The target is a DUF4232 domain-containing protein from an unclassified Streptomyces, possibly just one domain of it. Its binding site is a stretch of strands and neighbouring loops.

Target sequence: MNRPINHLLLTLKNTGSGLCDAYYAPHLGFDGAQSVFPILEDSKPQAVVTLAPGEQAYAGIGLSGEPGQGKLYKSKNLSVFFAKKNGSTYDTPAKLKLPAETHWDDNGFVTYWQSDRANALMY

Starting minibinder, 66 residues: QRRVQRFEFTLTNLDTGEATRARRLIIKRIENGEEKDVVFSAPDGEEFPEEALAAAAEAEAEEEED

This is the structural model for those sequences.
Amino acid sequence: MNRPINHLLLTLKNTGSGLCDAYYAPHLGFDGAQSVFPILEDSKPQAVVTLAPGEQAYAGIGLSGEPGQGKLYKSKNLSVFFAKKNGSTYDTPAKLKLPAETHWDDNGFVTYWQSDRANALMY
Amino acid sequence: QRRVQRFEFTLTNLDTGEATRARRLIIKRIENGEEKDVVFSAPDGEEFPEEALAAAAEAEAEEEED
Repeated sequence: MNRPINHLLLTLKNTGSGLCDAYYAPHLGFDGAQSVFPILEDSKPQAVVTLAPGEQAYAGIGLSGEPGQGKLYKSKNLSVFFAKKNGSTYDTPAKLKLPAETHWDDNGFVTYWQSDRANALMY
Repeated sequence: QRRVQRFEFTLTNLDTGEATRARRLIIKRIENGEEKDVVFSAPDGEEFPEEALAAAAEAEAEEEED
């Protein structure tokens, strides 16, 4: 069985001078938040990810399911919305250009933030 | 907790290794007893607006006075 080859890795690096936390999971919207990938609840870590200066957190992104399932969409931009401690999100997303010709479908997903890169890629 | 938080985030295509980056700046504020953070984001190759940099510097200076 071939695994879908449509994964992105989102890496968050603390470039400040103090501790910060990566709460819950990033929320994803394509092309200005017209769609939001479901968060994989099974990926929830046992503890909040706390980052010292220079440390990184990781979230895995699956773009599509098996080939031939449903409609594929194309997008050029990804909006990443970040959670606050109380579970709400910041209104201002981080906007990133997607790799050329990025396709996704209704089977896409995003993980919770992980402190270990491998854990973000297990899904 | 720091009044200014800075982040760099990277979106990597795991098949090709291609990556794009952006930077993010959060200035934590309290207005009317509520936490009202001010957030700026800049794609790679773009600078934060001068007002964002000035606000961050002001907030960092206030941290040192506290």

Nothing here was measured: all structures and effects on binding are computed. The binder's first strand pairs with the target backbone from His7 to Gly16, while its second and third strands lie near target residues Phe82 and Tyr90 to Lys97. Each step makes substitutions in the running best, initially this starting design.

What happens with isoleucine in place of Phe9, phenylalanine in place of Leu11 and Asp15, and tryptophan in place of Thr20? Predicted affinity is about the same, and the start is retained. In the first strand, Phe11 additionally reaches target Ile61 and Leu98, but Ile9 gives up Ala94 and Leu96. Second-strand Trp20 loses a hydrogen bond to target Lys97, so gains and losses may cancel.

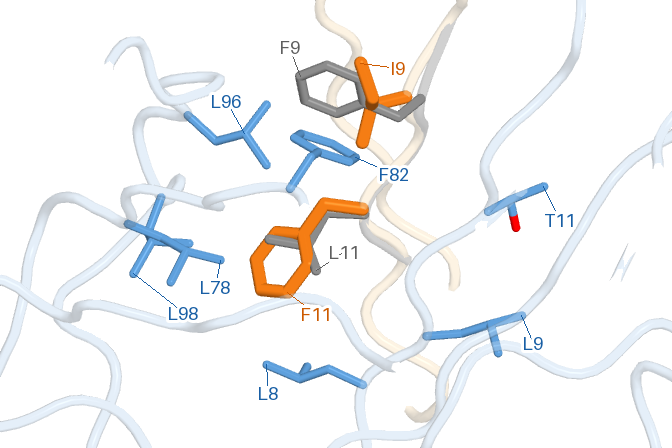
Phe11 and Ile9 near target Leu8, Leu78, Phe82 and Leu96, with old side chains gray, new ones orange and target residues blue. Throughout, dashed lines are the polar contacts of just the one model drawn; the text follows the consensus of the predictions, so the two can differ.

How about aspartate in place of Glu8 and lysine in place of Arg21? Computed binding holds steady, and neither is kept. Both preserve charge: Asp8 still pairs with the backbone of target Lys13, and second-strand position 21 still only grazes target Leu96.

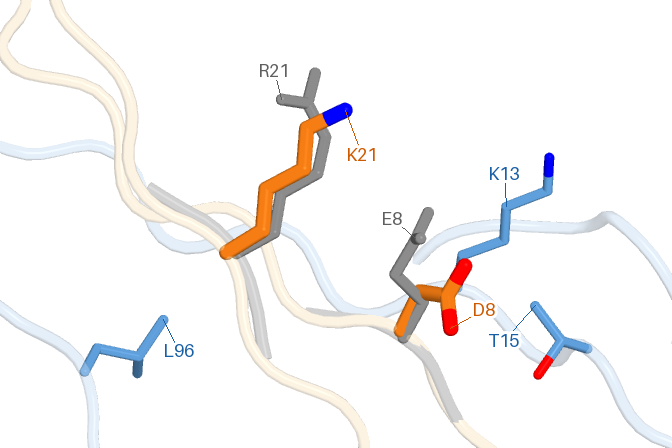
Asp8 and Lys21 with target Lys13, Thr15 and Leu96.

Does threonine in place of Arg6, with aspartate in place of Arg21, help? The pair is predicted to weaken binding and is dropped. First-strand Thr6 makes side-chain hydrogen bonds to target Thr15 and Gly16 but loses backbone pairing with Gly16, while Asp21 has no lasting contact. The lost pairing or lost positive charge could be responsible.

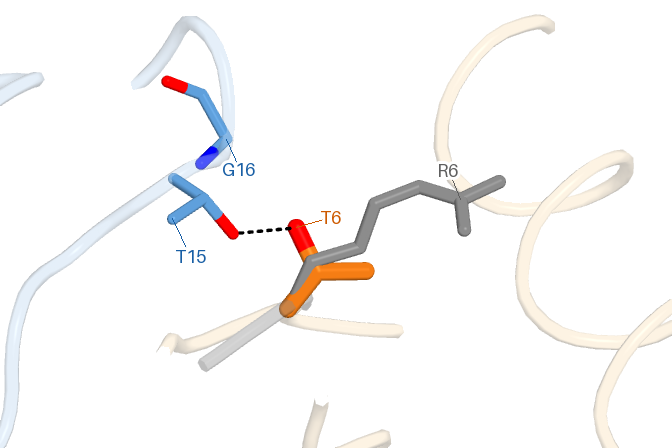
Thr6 beside target Thr15 and Gly16.

What follows from leucine in place of Thr10 and tyrosine in place of Val39? Computed binding goes down, so both are discarded. Leu10 retains backbone pairing with target Thr11, and third-strand Tyr39 adds hydrogen bonds to the backbone of target Asp91 and Thr92. These contacts do not explain the decline.

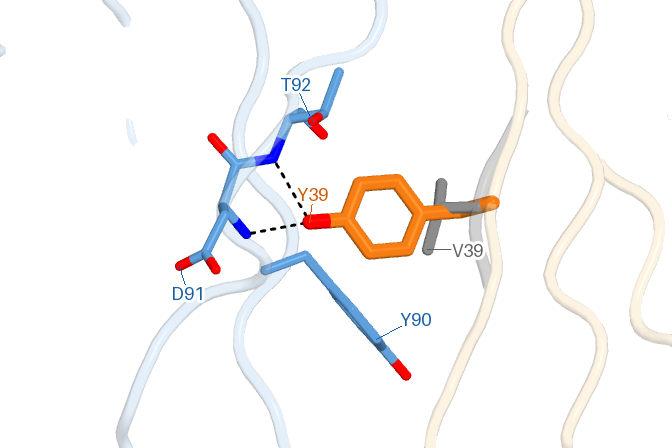
Tyr39 with target Tyr90, Asp91 and Thr92.

What of isoleucine in place of Phe7, arginine in place of Glu8 and Asn13, and asparagine in place of Asp37? Predicted affinity is lower, and the start remains the running best. Arg8 brings positive charge close to target Lys13, where repulsion is plausible. Ile7 also trades target Cys20 for Phe82, and third-strand Asn37 loses the hydrogen bond to target Tyr90.

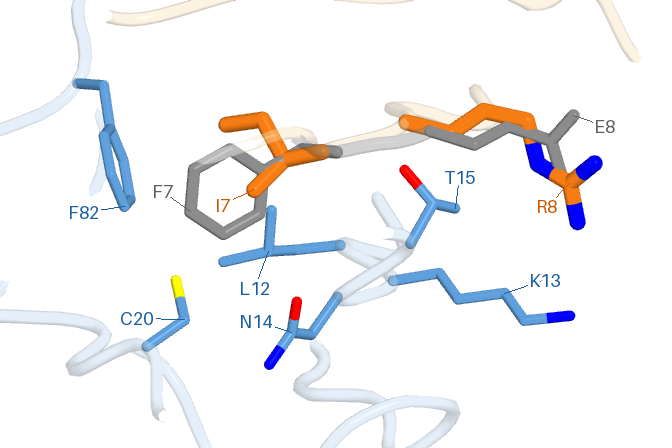
Ile7 and Arg8 near target Leu12, Lys13, Cys20 and Phe82.

Does anything change with histidine in place of Asn13 and proline in place of Leu14? Predicted affinity hardly moves, and neither is adopted. His13, ending the first strand, still touches target Leu8 and Pro99. Proline lacks an amide hydrogen, and Pro14 loses backbone pairing with target His7, suggesting that this end of the pairing is forgiving.

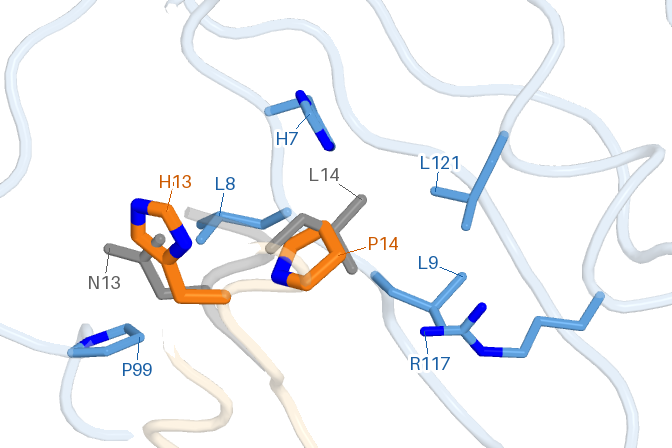
Pro14 and His13 near target His7, Leu8, Leu9 and Pro99.

How does histidine in place of Arg6 fare alongside valine in place of Thr12? The combination is expected to reduce affinity and is set aside. Both first-strand positions keep their backbone bonds, but His6 no longer rests against target Thr15 as the long arginine did, a possible cost.

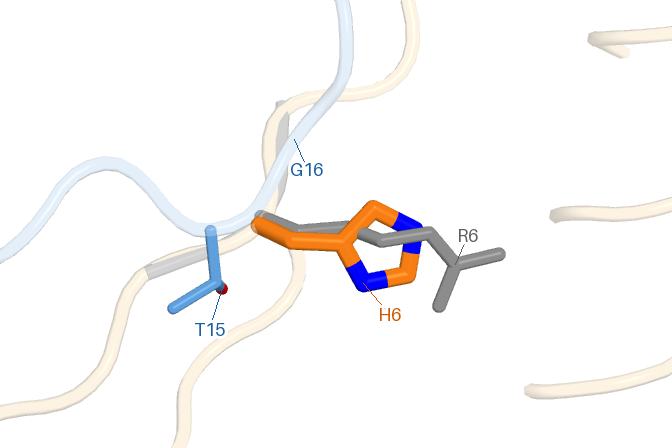
His6 beside target Thr15 and Gly16.

What comes of glutamate in place of Gln5, lysine in place of Arg6, arginine in place of Thr20 and asparagine in place of Asp66? Computed binding goes up, and this becomes the running best. First-strand Glu5 settles against target Cys20, and Lys6 lies along both Thr15 and Gly16. Arg20 loses threonine's hydrogen bond to target Lys97 but reaches Leu98, while terminal Asn66 stays clear. The long side chains may cover more surface, though no single substitution can be credited.

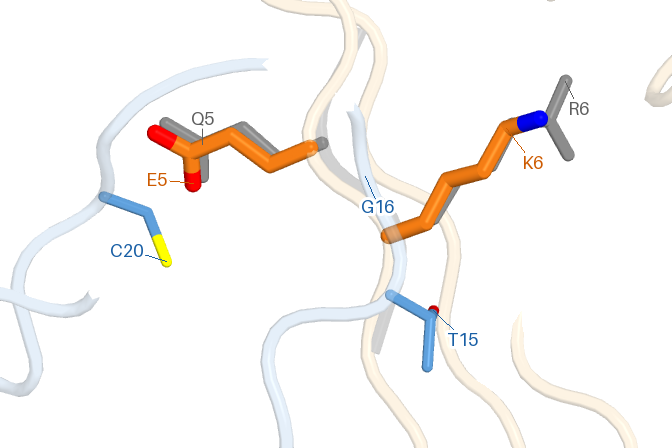
Lys6 and Glu5 with target Thr15, Gly16 and Cys20.

What about leucine in place of Arg24 and lysine in place of Pro43? Predicted affinity is higher, and both are carried forward. In the second strand, Arg24 touched target Phe82 and bonded to the Thr92 backbone; Leu24 meets Ala94 instead. Loop residue Lys43 now lies against target Lys95. Binder Phe7 gains target Phe82, and binder Phe9 gains Leu10 and Val80, so the hydrophobic surfaces may fit together better.

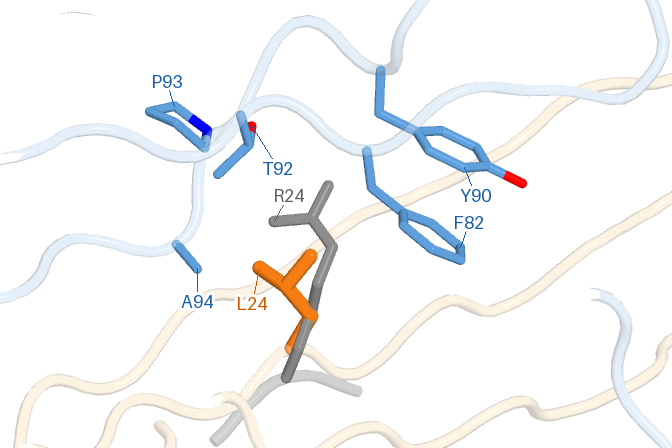
Leu24 near target Phe82, Thr92 and Ala94.

Can the interface take glycine in place of Phe7, isoleucine in place of Phe9, lysine in place of Leu11 and asparagine in place of Ala22? Computed binding goes down sharply, and all are dropped. Gly7 gives up the ring that touched target Leu12, Asn14, Cys20 and Phe82. Lys11 puts a charge among target leucines, and second-strand Asn22 sets a polar group against Leu96. Disrupted hydrophobic contact is the likely cause.

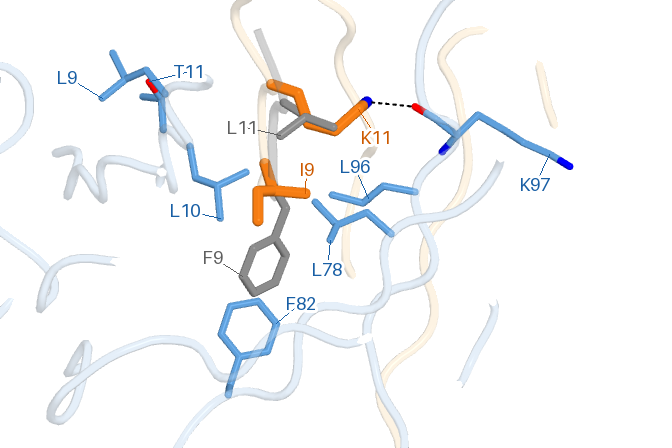
Ile9 and Lys11 near target Leu10, Leu78, Phe82 and Leu96.

Where do alanine in place of Thr10, phenylalanine in place of Asp37, asparagine in place of Val39 and proline in place of Ser41 lead? Predicted affinity is much lower, so none stays. Ala10 keeps its backbone pairing, Phe37 adds target Lys84, and Pro41 presses against target Thr92 to Ala94. However, Asn39 trades valine's nonpolar contact with Thr92 for a hydrogen bond. Replacing strand-friendly residues and introducing proline may also unsettle the binder's sheet.

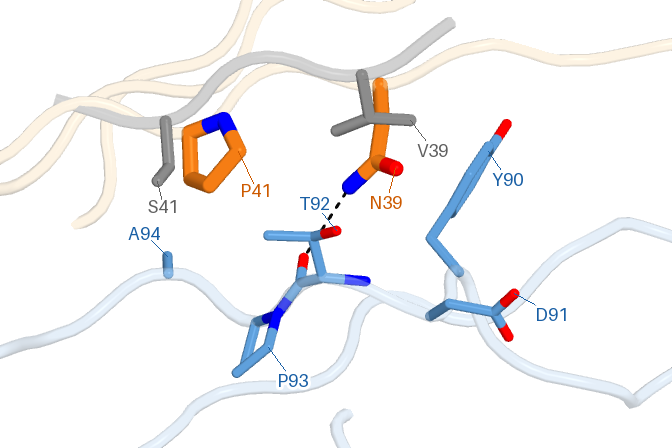
Asn39 and Pro41 along target Tyr90 to Ala94.

What results from tyrosine in place of Thr10, methionine in place of Leu24, glutamine in place of Asp37 and glycine in place of Val39? These are predicted to weaken binding and are not kept. Tyr10 spreads over target Thr11 and Lys13, and Met24 exchanges Ala94 for Phe82 and Tyr90. Gly39 has no side chain to fill the space against target Tyr90 and Thr92, which may outweigh any gains.

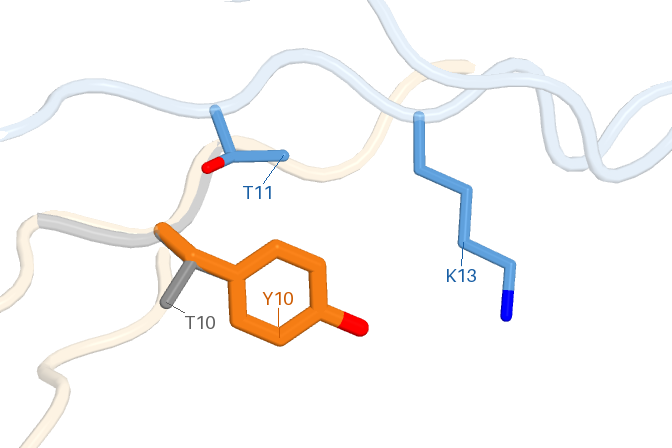
Tyr10 with target Thr11 and Lys13.

Is there an effect from leucine in place of Phe7 and proline in place of Phe48? Computed binding goes down, and the running best stands. Leu7 keeps target Leu12 and Phe82 but loses Asn14 and Cys20. Loop position 48 has no lasting target contact, so any effect there is presumably indirect.

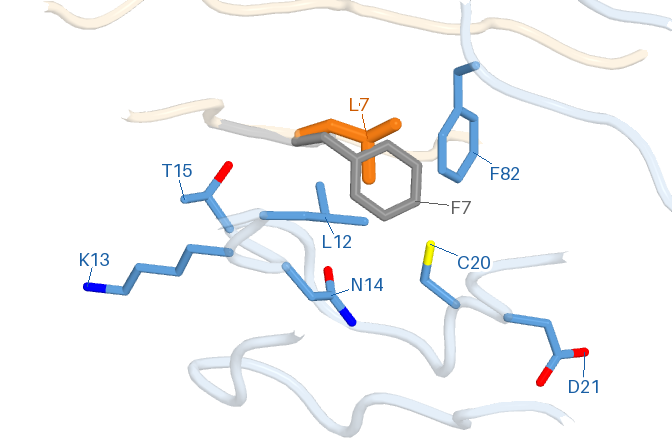
Leu7 near target Leu12, Asn14, Cys20 and Phe82.

And tryptophan in place of Arg29, with serine in place of Pro49? The pair is expected to enhance affinity and joins the running best. Neither second-strand position 29 nor loop position 49 holds a target contact, before or after. Binder Ala22 gains target Ala94, but the contacts offer little explanation.

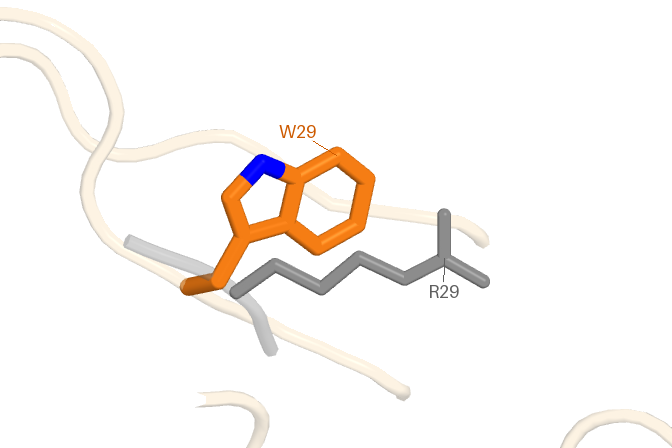
Trp29, with no target residue close enough to be drawn.

What if leucine in place of Phe7 comes with alanine in place of the helix residue Glu65? Predicted affinity is essentially unchanged, and neither is adopted. Leu7 again loses target Asn14 and Cys20, while position 65 stays off the interface. Leucine therefore seems tolerable, hinting that Pro48 caused the earlier decline, although the backgrounds differ.

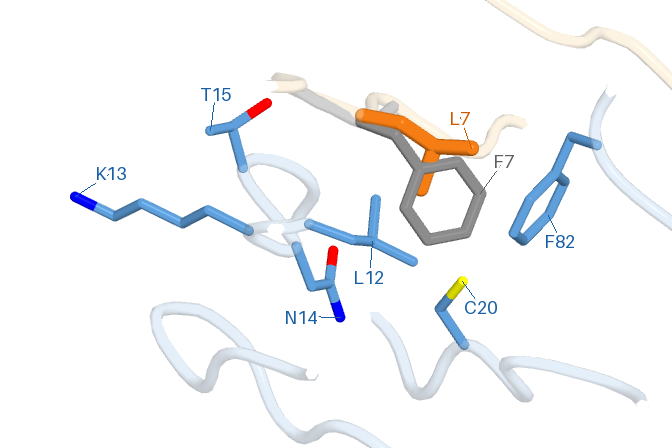
Leu7 beside target Leu12, Cys20 and Phe82.

How does the design respond to aspartate in place of Lys6, tyrosine in place of Leu11 and Ser41, and valine in place of Leu24? The set is expected to reduce affinity greatly and is discarded. Asp6 keeps its backbone pairing but no longer covers target Gly16. Tyr11 loses target Leu78, and Val24 swaps Ala94 for Phe82, which Tyr41 also reaches. Since phenylalanine at 11 was tolerated, tyrosine's hydroxyl may suit this leucine-rich spot poorly.

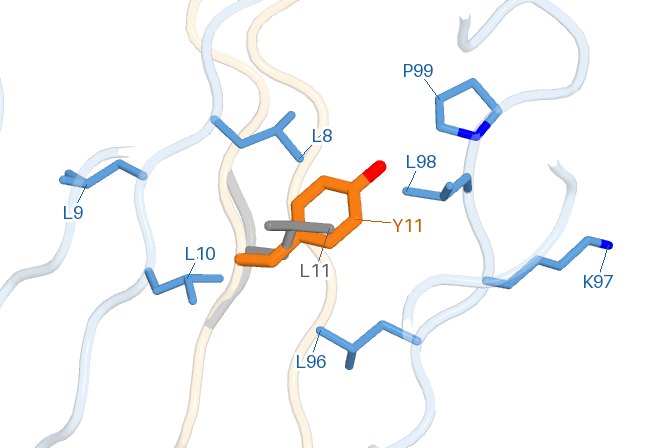
Tyr11 among target Leu8, Leu96, Leu98 and Pro99.

What happens with valine in place of Glu5, aspartate in place of Glu8, serine in place of Leu11 and glutamine in place of Ala22? Computed binding goes down steeply, and none is retained. Val5 and Asp8 preserve their main contacts, but small, polar Ser11 loses target Leu8, Leu78 and Leu98. Gln22 trades contact with target Ala94 and Leu96 for a hydrogen bond to the Lys95 backbone, probably poor compensation.

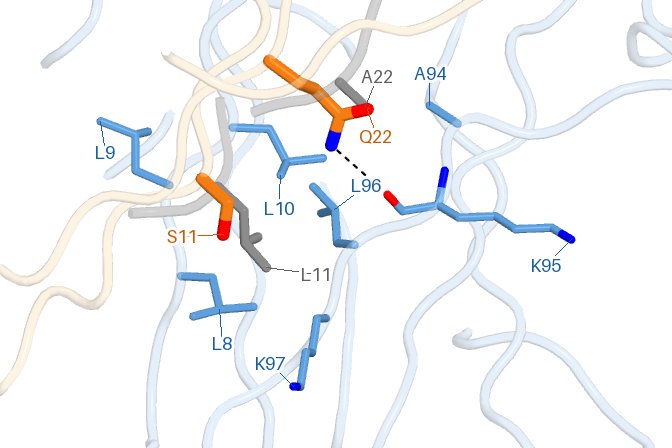
Ser11 and Gln22 near target Leu8, Ala94, Lys95 and Leu96.

The overall best carries Glu5, Lys6, Arg20, Leu24, Trp29, Lys43, Ser49 and Asn66. Its predicted affinity is much higher than the start's, and its interface is modelled with confidence.

Final sequence: QRRVEKFEFTLTNLDTGEARRARLLIIKWIENGEEKDVVFSAKDGEEFSEEALAAAAEAEAEEEEN

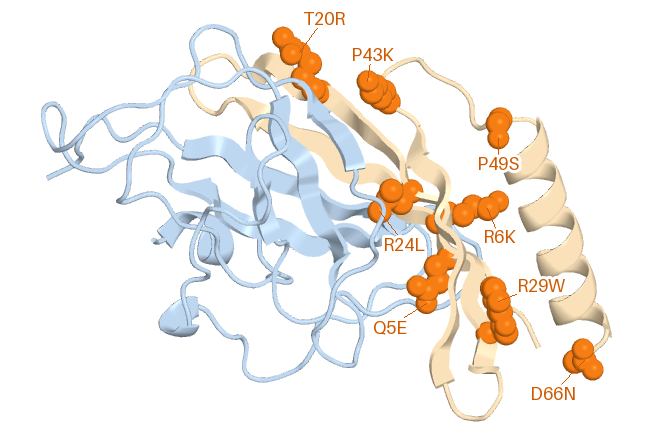
The whole final complex, with the target pale blue, the binder pale orange and side chains that differ from the start as orange spheres.

The predictions favor a binder strand that pairs through positions 6, 8, 10 and 12 with the target backbone from Leu9 to Gly16. Between them, positions 7, 9 and 11 supply sizeable hydrophobic side chains, here Phe, Phe and Leu, to a target surface including Leu8, Leu12, Leu78, Phe82 and Leu96. Long, basic residues suit binder positions 6 and 20. Nonpolar Ala22 and Leu24 meet target Ala94, while binder Ile26 and Val39 rest against target Tyr90, and binder Asp37 forms a salt bridge with target Lys84.

Because the substitutions came in groups, the cautions are inferences. The predictions argue against polar or charged side chains at binder positions 11 and 22, glycine at 7 or 39, proline at 41 and positive charge beside target Lys13. Extra hydrogen bonds did not make up for lost hydrophobic contact in these models.